User: The target is a DUF5680 domain-containing protein from Candidatus Campbellbacteria: MSDELRRIAEGVRVVGFESGRNISQITVQDIQDFYWEAMQTVGWPTEKVNPCNNHVKPGYKYLRHQIGRFIFVDEWSSHANGRSEGKTTIWFGFNPVWVMSYCGWYPKEVIPFLKVALMEMIEARHFTGGRGNNYYYDKNYPDLAYFNDVERAKLFSGFVGEEKIYKSINDGSDNTLVGLHRYQGMSLI

The starting binder is a nanobody: AVQLQASGGGFVQPGGSLRLSCAASGFTFGIIEMGWFRQAPGKEREFVSAIEIRSGTTYYADSVKGRFTISRDNSKNTVYLQMNSLRAEDTATYYCAAKVFNPNSADLLQVYWGQGTQVTVSS

Where do they meet?

Model: All structures and outcomes here are model predictions rather than measurements. Numbering runs sequentially along each chain, not by an antibody scheme.

The site centres on target strands bearing Tyr62, Ile71, Val73 and Trp91, with Phe94 on a nearby loop. The binder's CDR3 covers this largely hydrophobic surface and hydrogen-bonds to the target loop spanning Asn54 to Lys57. CDR1, CDR2 and framework residues gather around target Arg69.

User: Binder Phe101, in CDR3, rests against target Tyr62 and Arg64. What does Phe101→Met do?

Model: Predicted binding is much weaker, and the variant cannot be placed reliably. A flat ring probably fits against those side chains better than flexible methionine.

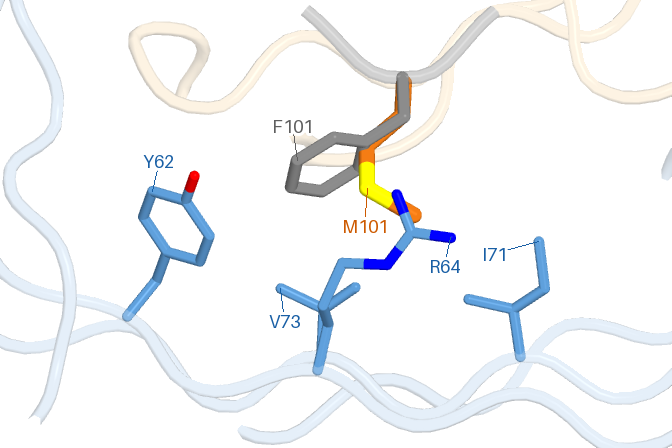
Phe101→Met overlaid on the earlier pose near target Tyr62 and Arg64, with the old side chain gray, the new one orange and target residues blue. Dashes in these pictures mark polar contacts in a single prediction; the text follows the consensus of the predictions, so the two can differ.

User: Binder Leu109, also in CDR3, touches target Ile71, Val73 and Trp91. How does Leu109→Phe fare?

Model: It greatly weakens predicted binding, leaving no trustworthy pose. Phenylalanine is hydrophobic too, so its bulk or shape may be the difficulty.

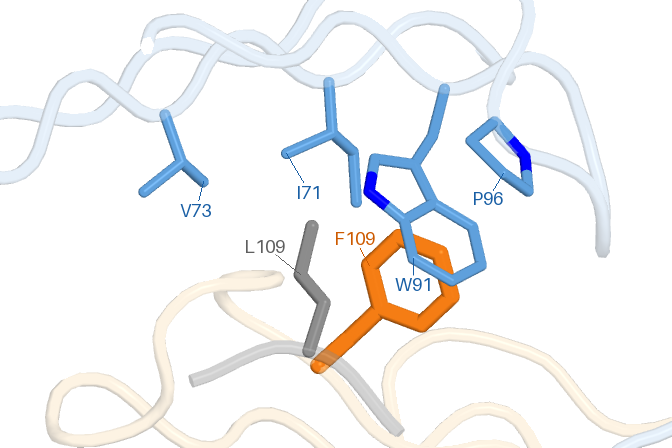
Leu109→Phe overlaid on the earlier pose beside target Ile71, Val73 and Trp91.

User: CDR3's Lys99 contacts target Ile71, Gly93 and Phe94, and hydrogen-bonds to the Gly93 backbone. What about Lys99→Asp?

Model: Binding is predicted to be far weaker. The pose is uncertain, but aspartate cannot donate that hydrogen bond and would likely hold its charge near nonpolar groups.

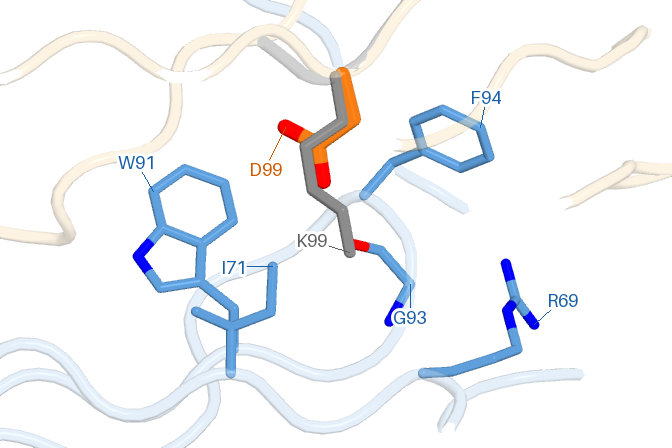
Lys99→Asp on the earlier pose, with target Ile71, Gly93 and Phe94.

User: In CDR2, Glu52 lies against target Gly68. What follows from Glu52→Leu?

Model: Predicted binding becomes much stronger, making this variant the current lead. Leucine touches the same glycine. Gly68 offers no charge to pair with, so a nonpolar side chain probably covers it with less cost in shedding water.

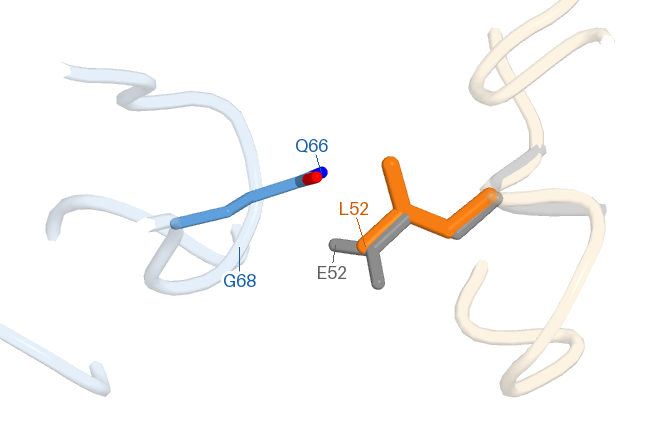
Glu52→Leu near target Gly68 and Gln66, with the old binder overlaid on the new pose.

User: With binder Leu52 now on target Gly68, what does Leu52→His do?

Model: Against the current lead, predicted binding is far weaker. No dependable pose emerges, though the result fits a preference for nonpolar cover over a polar ring.

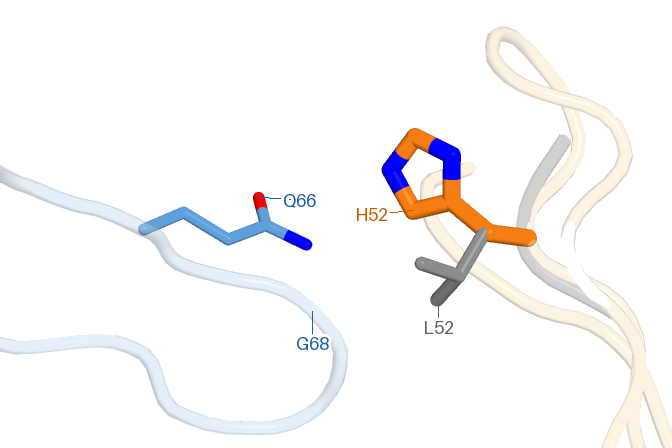
Leu52→His on the earlier pose, with target Gly68 and Gln66.

User: Tyr59 in CDR2 leans on target Arg69. And Tyr59→His?

Model: This substitution sharply weakens predicted binding, and the binder's placement is unresolved. Tyrosine's broader, electron-rich ring may be the better partner for arginine.

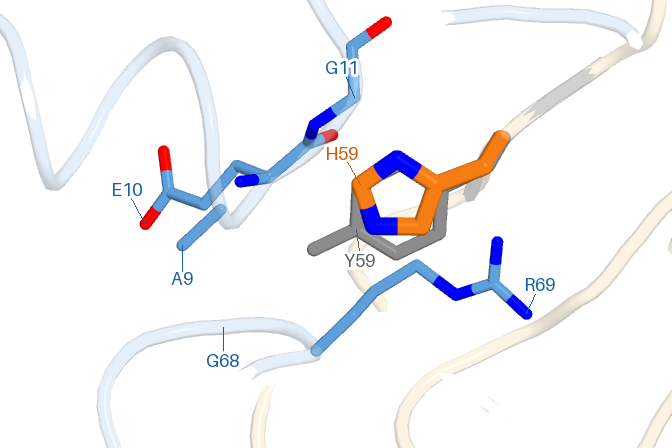
Tyr59→His on the earlier pose, near target Arg69 and Gly68.

User: CDR3's Leu108 meets target Tyr62 and Glu75. What happens with Leu108→Ile?

Model: Predicted binding is weaker. Isoleucine keeps Tyr62 but trades Glu75 for target Val73, while binder Pro103 loses its packing and backbone hydrogen bond with target His55. Branching closer to the backbone may shift the surrounding loop.

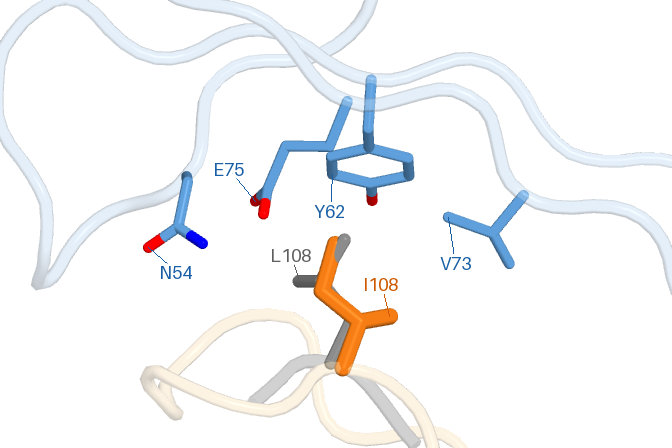
Leu108→Ile among target Tyr62, Val73 and Glu75.

User: In the current lead, Lys99 touches target Gly93 and Phe94 and still makes its hydrogen bond. How about Lys99→Tyr?

Model: Much weaker binding is predicted, without a reliable pose. A large, rigid ring may not fit where lysine can bend.

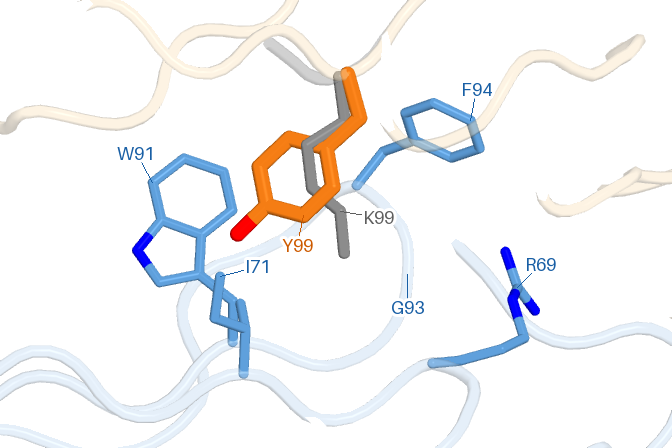
Lys99→Tyr on the earlier pose, beside target Trp91, Gly93 and Phe94.

User: Returning to binder Leu109, on target Ile71, Val73 and Trp91, what does Leu109→Gly give?

Model: Far weaker predicted binding, and no settled placement. Glycine removes the side chain that covers this hydrophobic patch and may also loosen CDR3.

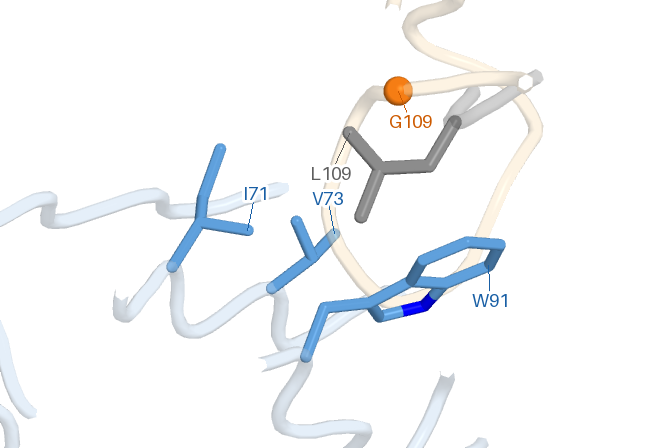
Leu109→Gly on the earlier pose, facing target Ile71, Val73 and Trp91.

User: Met34 in CDR1 only grazes target Phe94. What about Met34→Ile?

Model: Predicted binding is essentially unchanged, so Met34 stays. Isoleucine's contact is just as marginal, which probably explains the indifference.

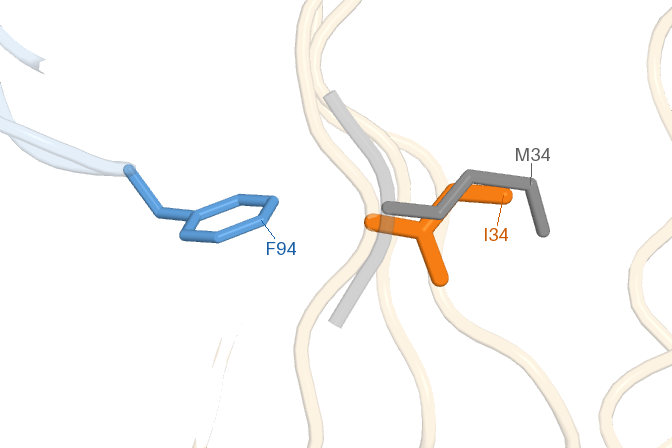
Met34→Ile near target Phe94.

User: Ala97, at the start of CDR3, sits against target Phe94. How does Ala97→Met turn out?

Model: The prediction is for much weaker binding. There is no credible pose to inspect, but the gap beside Phe94 may admit only a small side chain.

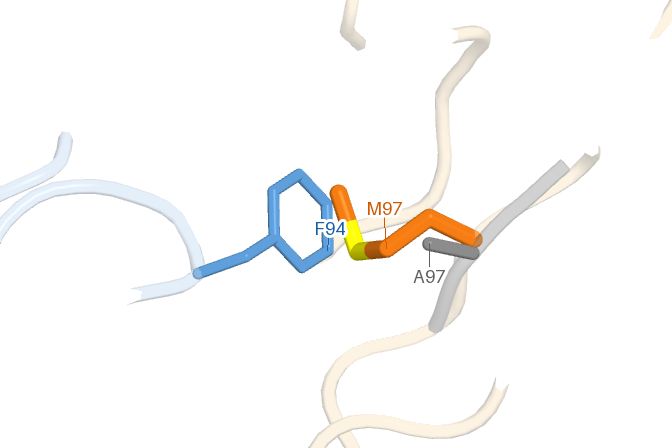
Ala97→Met on the earlier pose, beside target Phe94.

User: Binder Lys99 still contacts target Gly93 and Phe94. What does Lys99→Leu do?

Model: It strengthens predicted binding and joins Leu52 in the current lead. Leucine gives up the Gly93 hydrogen bond and nestles against target Trp91 and Phe94, while binder Ile32 gains contact with target Ile71. These aromatic neighbours seem to prefer a medium aliphatic group to either a charge or tyrosine's bulk.

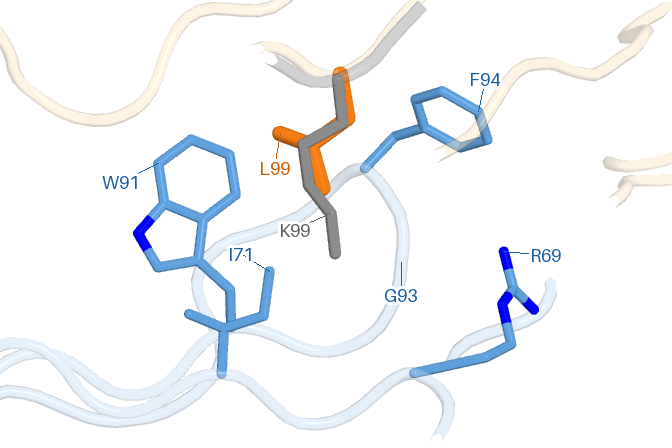
Lys99→Leu with target Trp91, Gly93 and Phe94.

User: Phe29 in CDR1 makes no consistent contact with the target. What comes of Phe29→Ser?

Model: Binding is predicted to be stronger, and the current lead takes on Ser29. Serine has no lasting target contact either, so the contacts do not explain the gain.

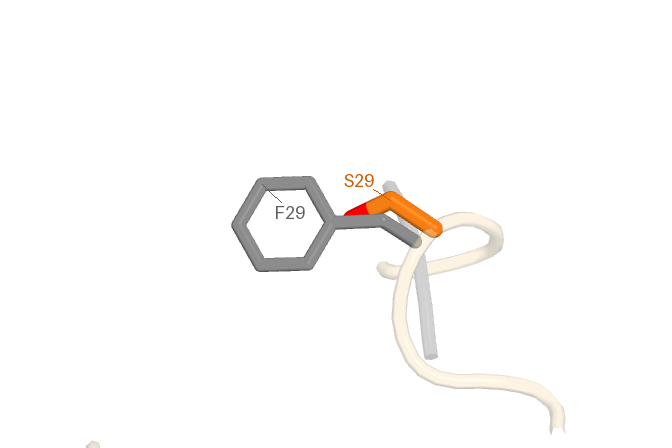
Phe29→Ser, with no target residue close enough to draw.

User: In this background, binder Leu109 still touches target Ile71, Val73 and Trp91. How does another trial of Leu109→Phe go?

Model: Predicted binding is weaker, though the loss is smaller than before. The ring keeps those partners and also reaches target Arg64. Extra contact apparently does not make up for a poorer shape match.

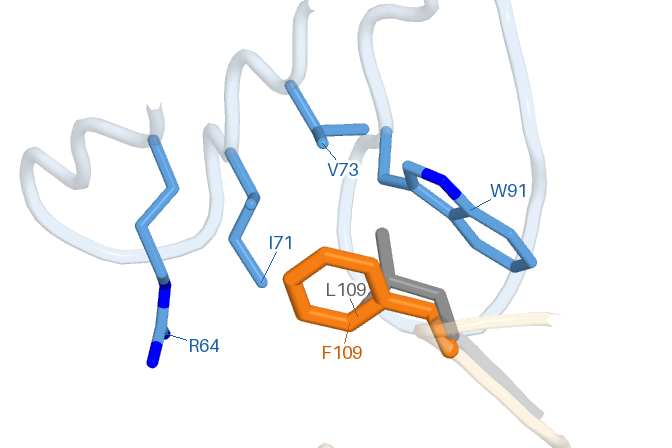
Leu109→Phe with target Arg64, Ile71, Val73 and Trp91, the old binder overlaid on the new pose.

User: CDR1's Ile32 rests on target Ile71. What about Ile32→Ala?

Model: That weakens predicted binding. Alanine holds no steady contact, presumably because it is too short to reach Ile71.

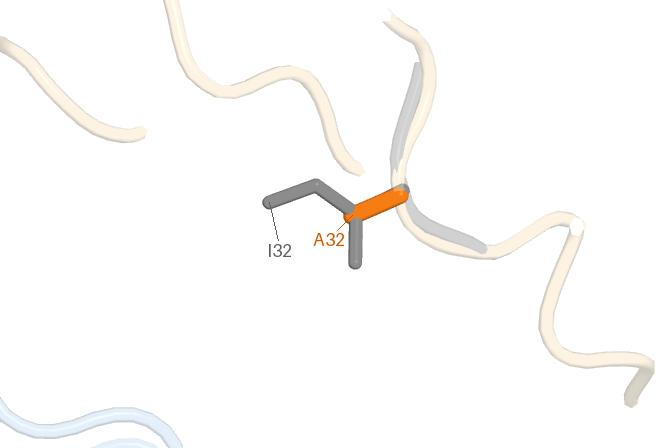
Ile32→Ala, with the old binder overlaid on the new pose and no target residue near enough to draw.

User: The backbone of CDR3's Ala106 hydrogen-bonds to target Lys57. And Ala106→Val?

Model: Predicted binding stays about level, and the current lead keeps alanine. Valine preserves the bond and adds packing against Lys57, which suggests that the backbone interaction matters more here than the side chain.

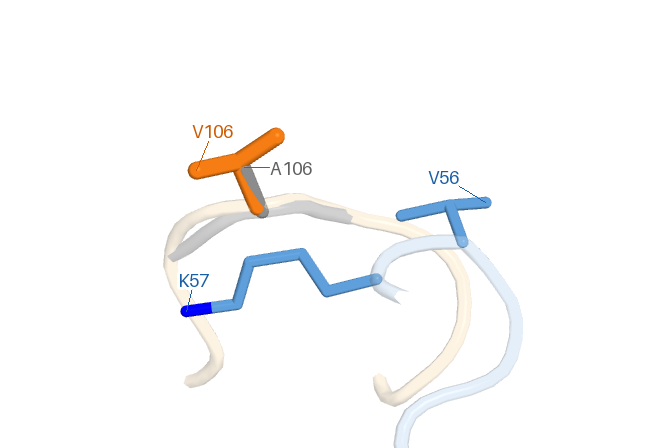
Ala106→Val by target Val56 and Lys57, with the old binder overlaid on the new pose.

User: What does Leu109→Asp do to the binder's contact with target Ile71, Val73 and Trp91?

Model: It leaves predicted binding far weaker. Aspartate keeps Trp91 and forms a salt bridge with target Arg64, but loses Ile71 and Val73. Elsewhere, binder Ile32 and Pro103 part from target Ile71 and Tyr62 respectively, and binder Ser105 loses its backbone hydrogen bond to target Asn54. A salt bridge seems a poor replacement for hydrophobic packing that may steady the wider interface.

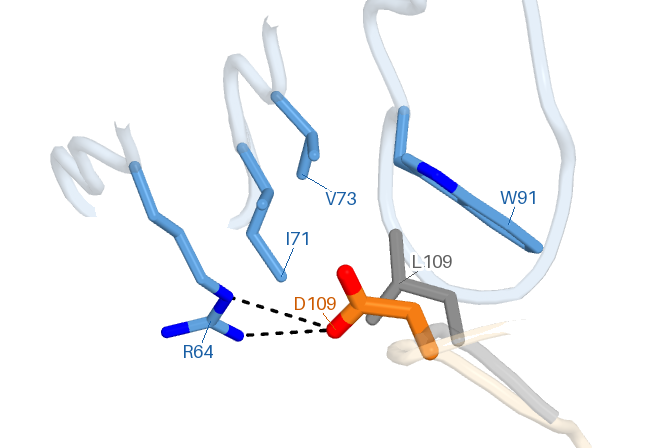
Leu109→Asp among target Arg64, Ile71, Val73 and Trp91.

User: Binder Ala97 remains against target Phe94. How does Ala97→Arg fare?

Model: Much weaker binding is predicted, with no convincing pose. Like methionine, arginine is probably too large, and it also brings a charge to an aromatic surface.

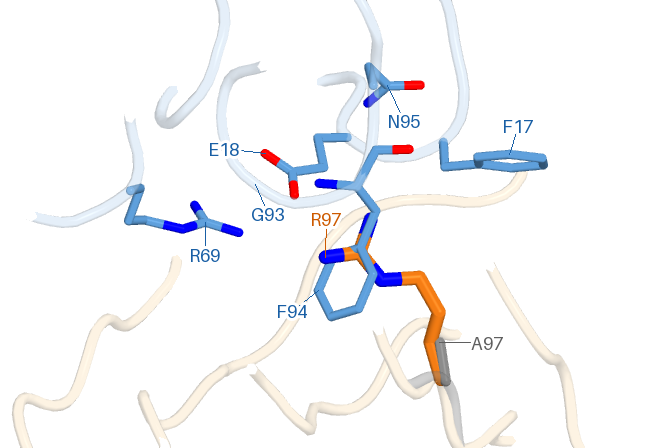
Ala97→Arg on the earlier pose, near target Phe17, Glu18 and Phe94.

User: Which design ranks highest overall?

Model: The one carrying Glu52→Leu, Lys99→Leu and Phe29→Ser: AVQLQASGGGFVQPGGSLRLSCAASGFTSGIIEMGWFRQAPGKEREFVSAILIRSGTTYYADSVKGRFTISRDNSKNTVYLQMNSLRAEDTATYYCAALVFNPNSADLLQVYWGQGTQVTVSS

Its predicted binding is much stronger than the starting design's, and its interface is modelled with confidence.

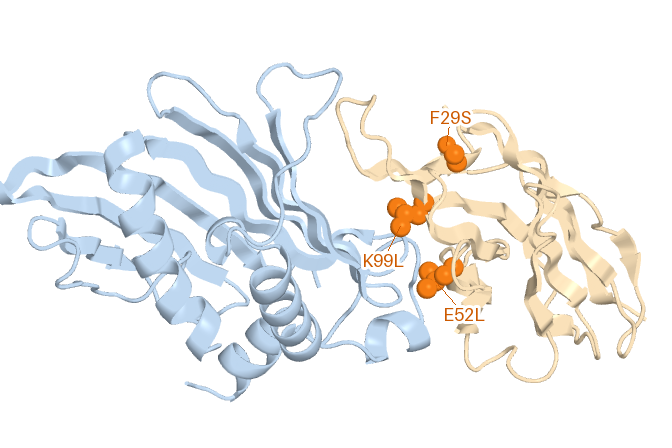
The whole final complex, with the target pale blue, the binder pale orange and side chains that differ from the start as orange spheres.

User: What does this target want from a binder?

Model: The predictions favor closely fitted nonpolar side chains. In the binder, that means leucine at 109 for target Ile71, Val73 and Trp91, at 99 for target Trp91 and Phe94, at 52 for target Gly68, and at 108 for target Tyr62. Ile32 supplies the reach that alanine lacks. The aromatic rings of binder Phe101 and Tyr59 are preferred beside target Arg64 and Arg69 respectively, and position 97 does best small.

The best design also retains the salt bridge from binder Glu33 to target Arg69 and CDR3's hydrogen bonds to target Asn54, His55 and Lys57, though no trial isolates their worth. Binder positions 34 and 106 tolerate the conservative substitutions tried, and serine outranks phenylalanine at 29 for unclear reasons.

The predictions disfavor charge at binder positions 52, 99 and 109, histidine at 52 or 59, bulky rings at 99 or 109, long side chains at 97, and stripping away the side chain at 109.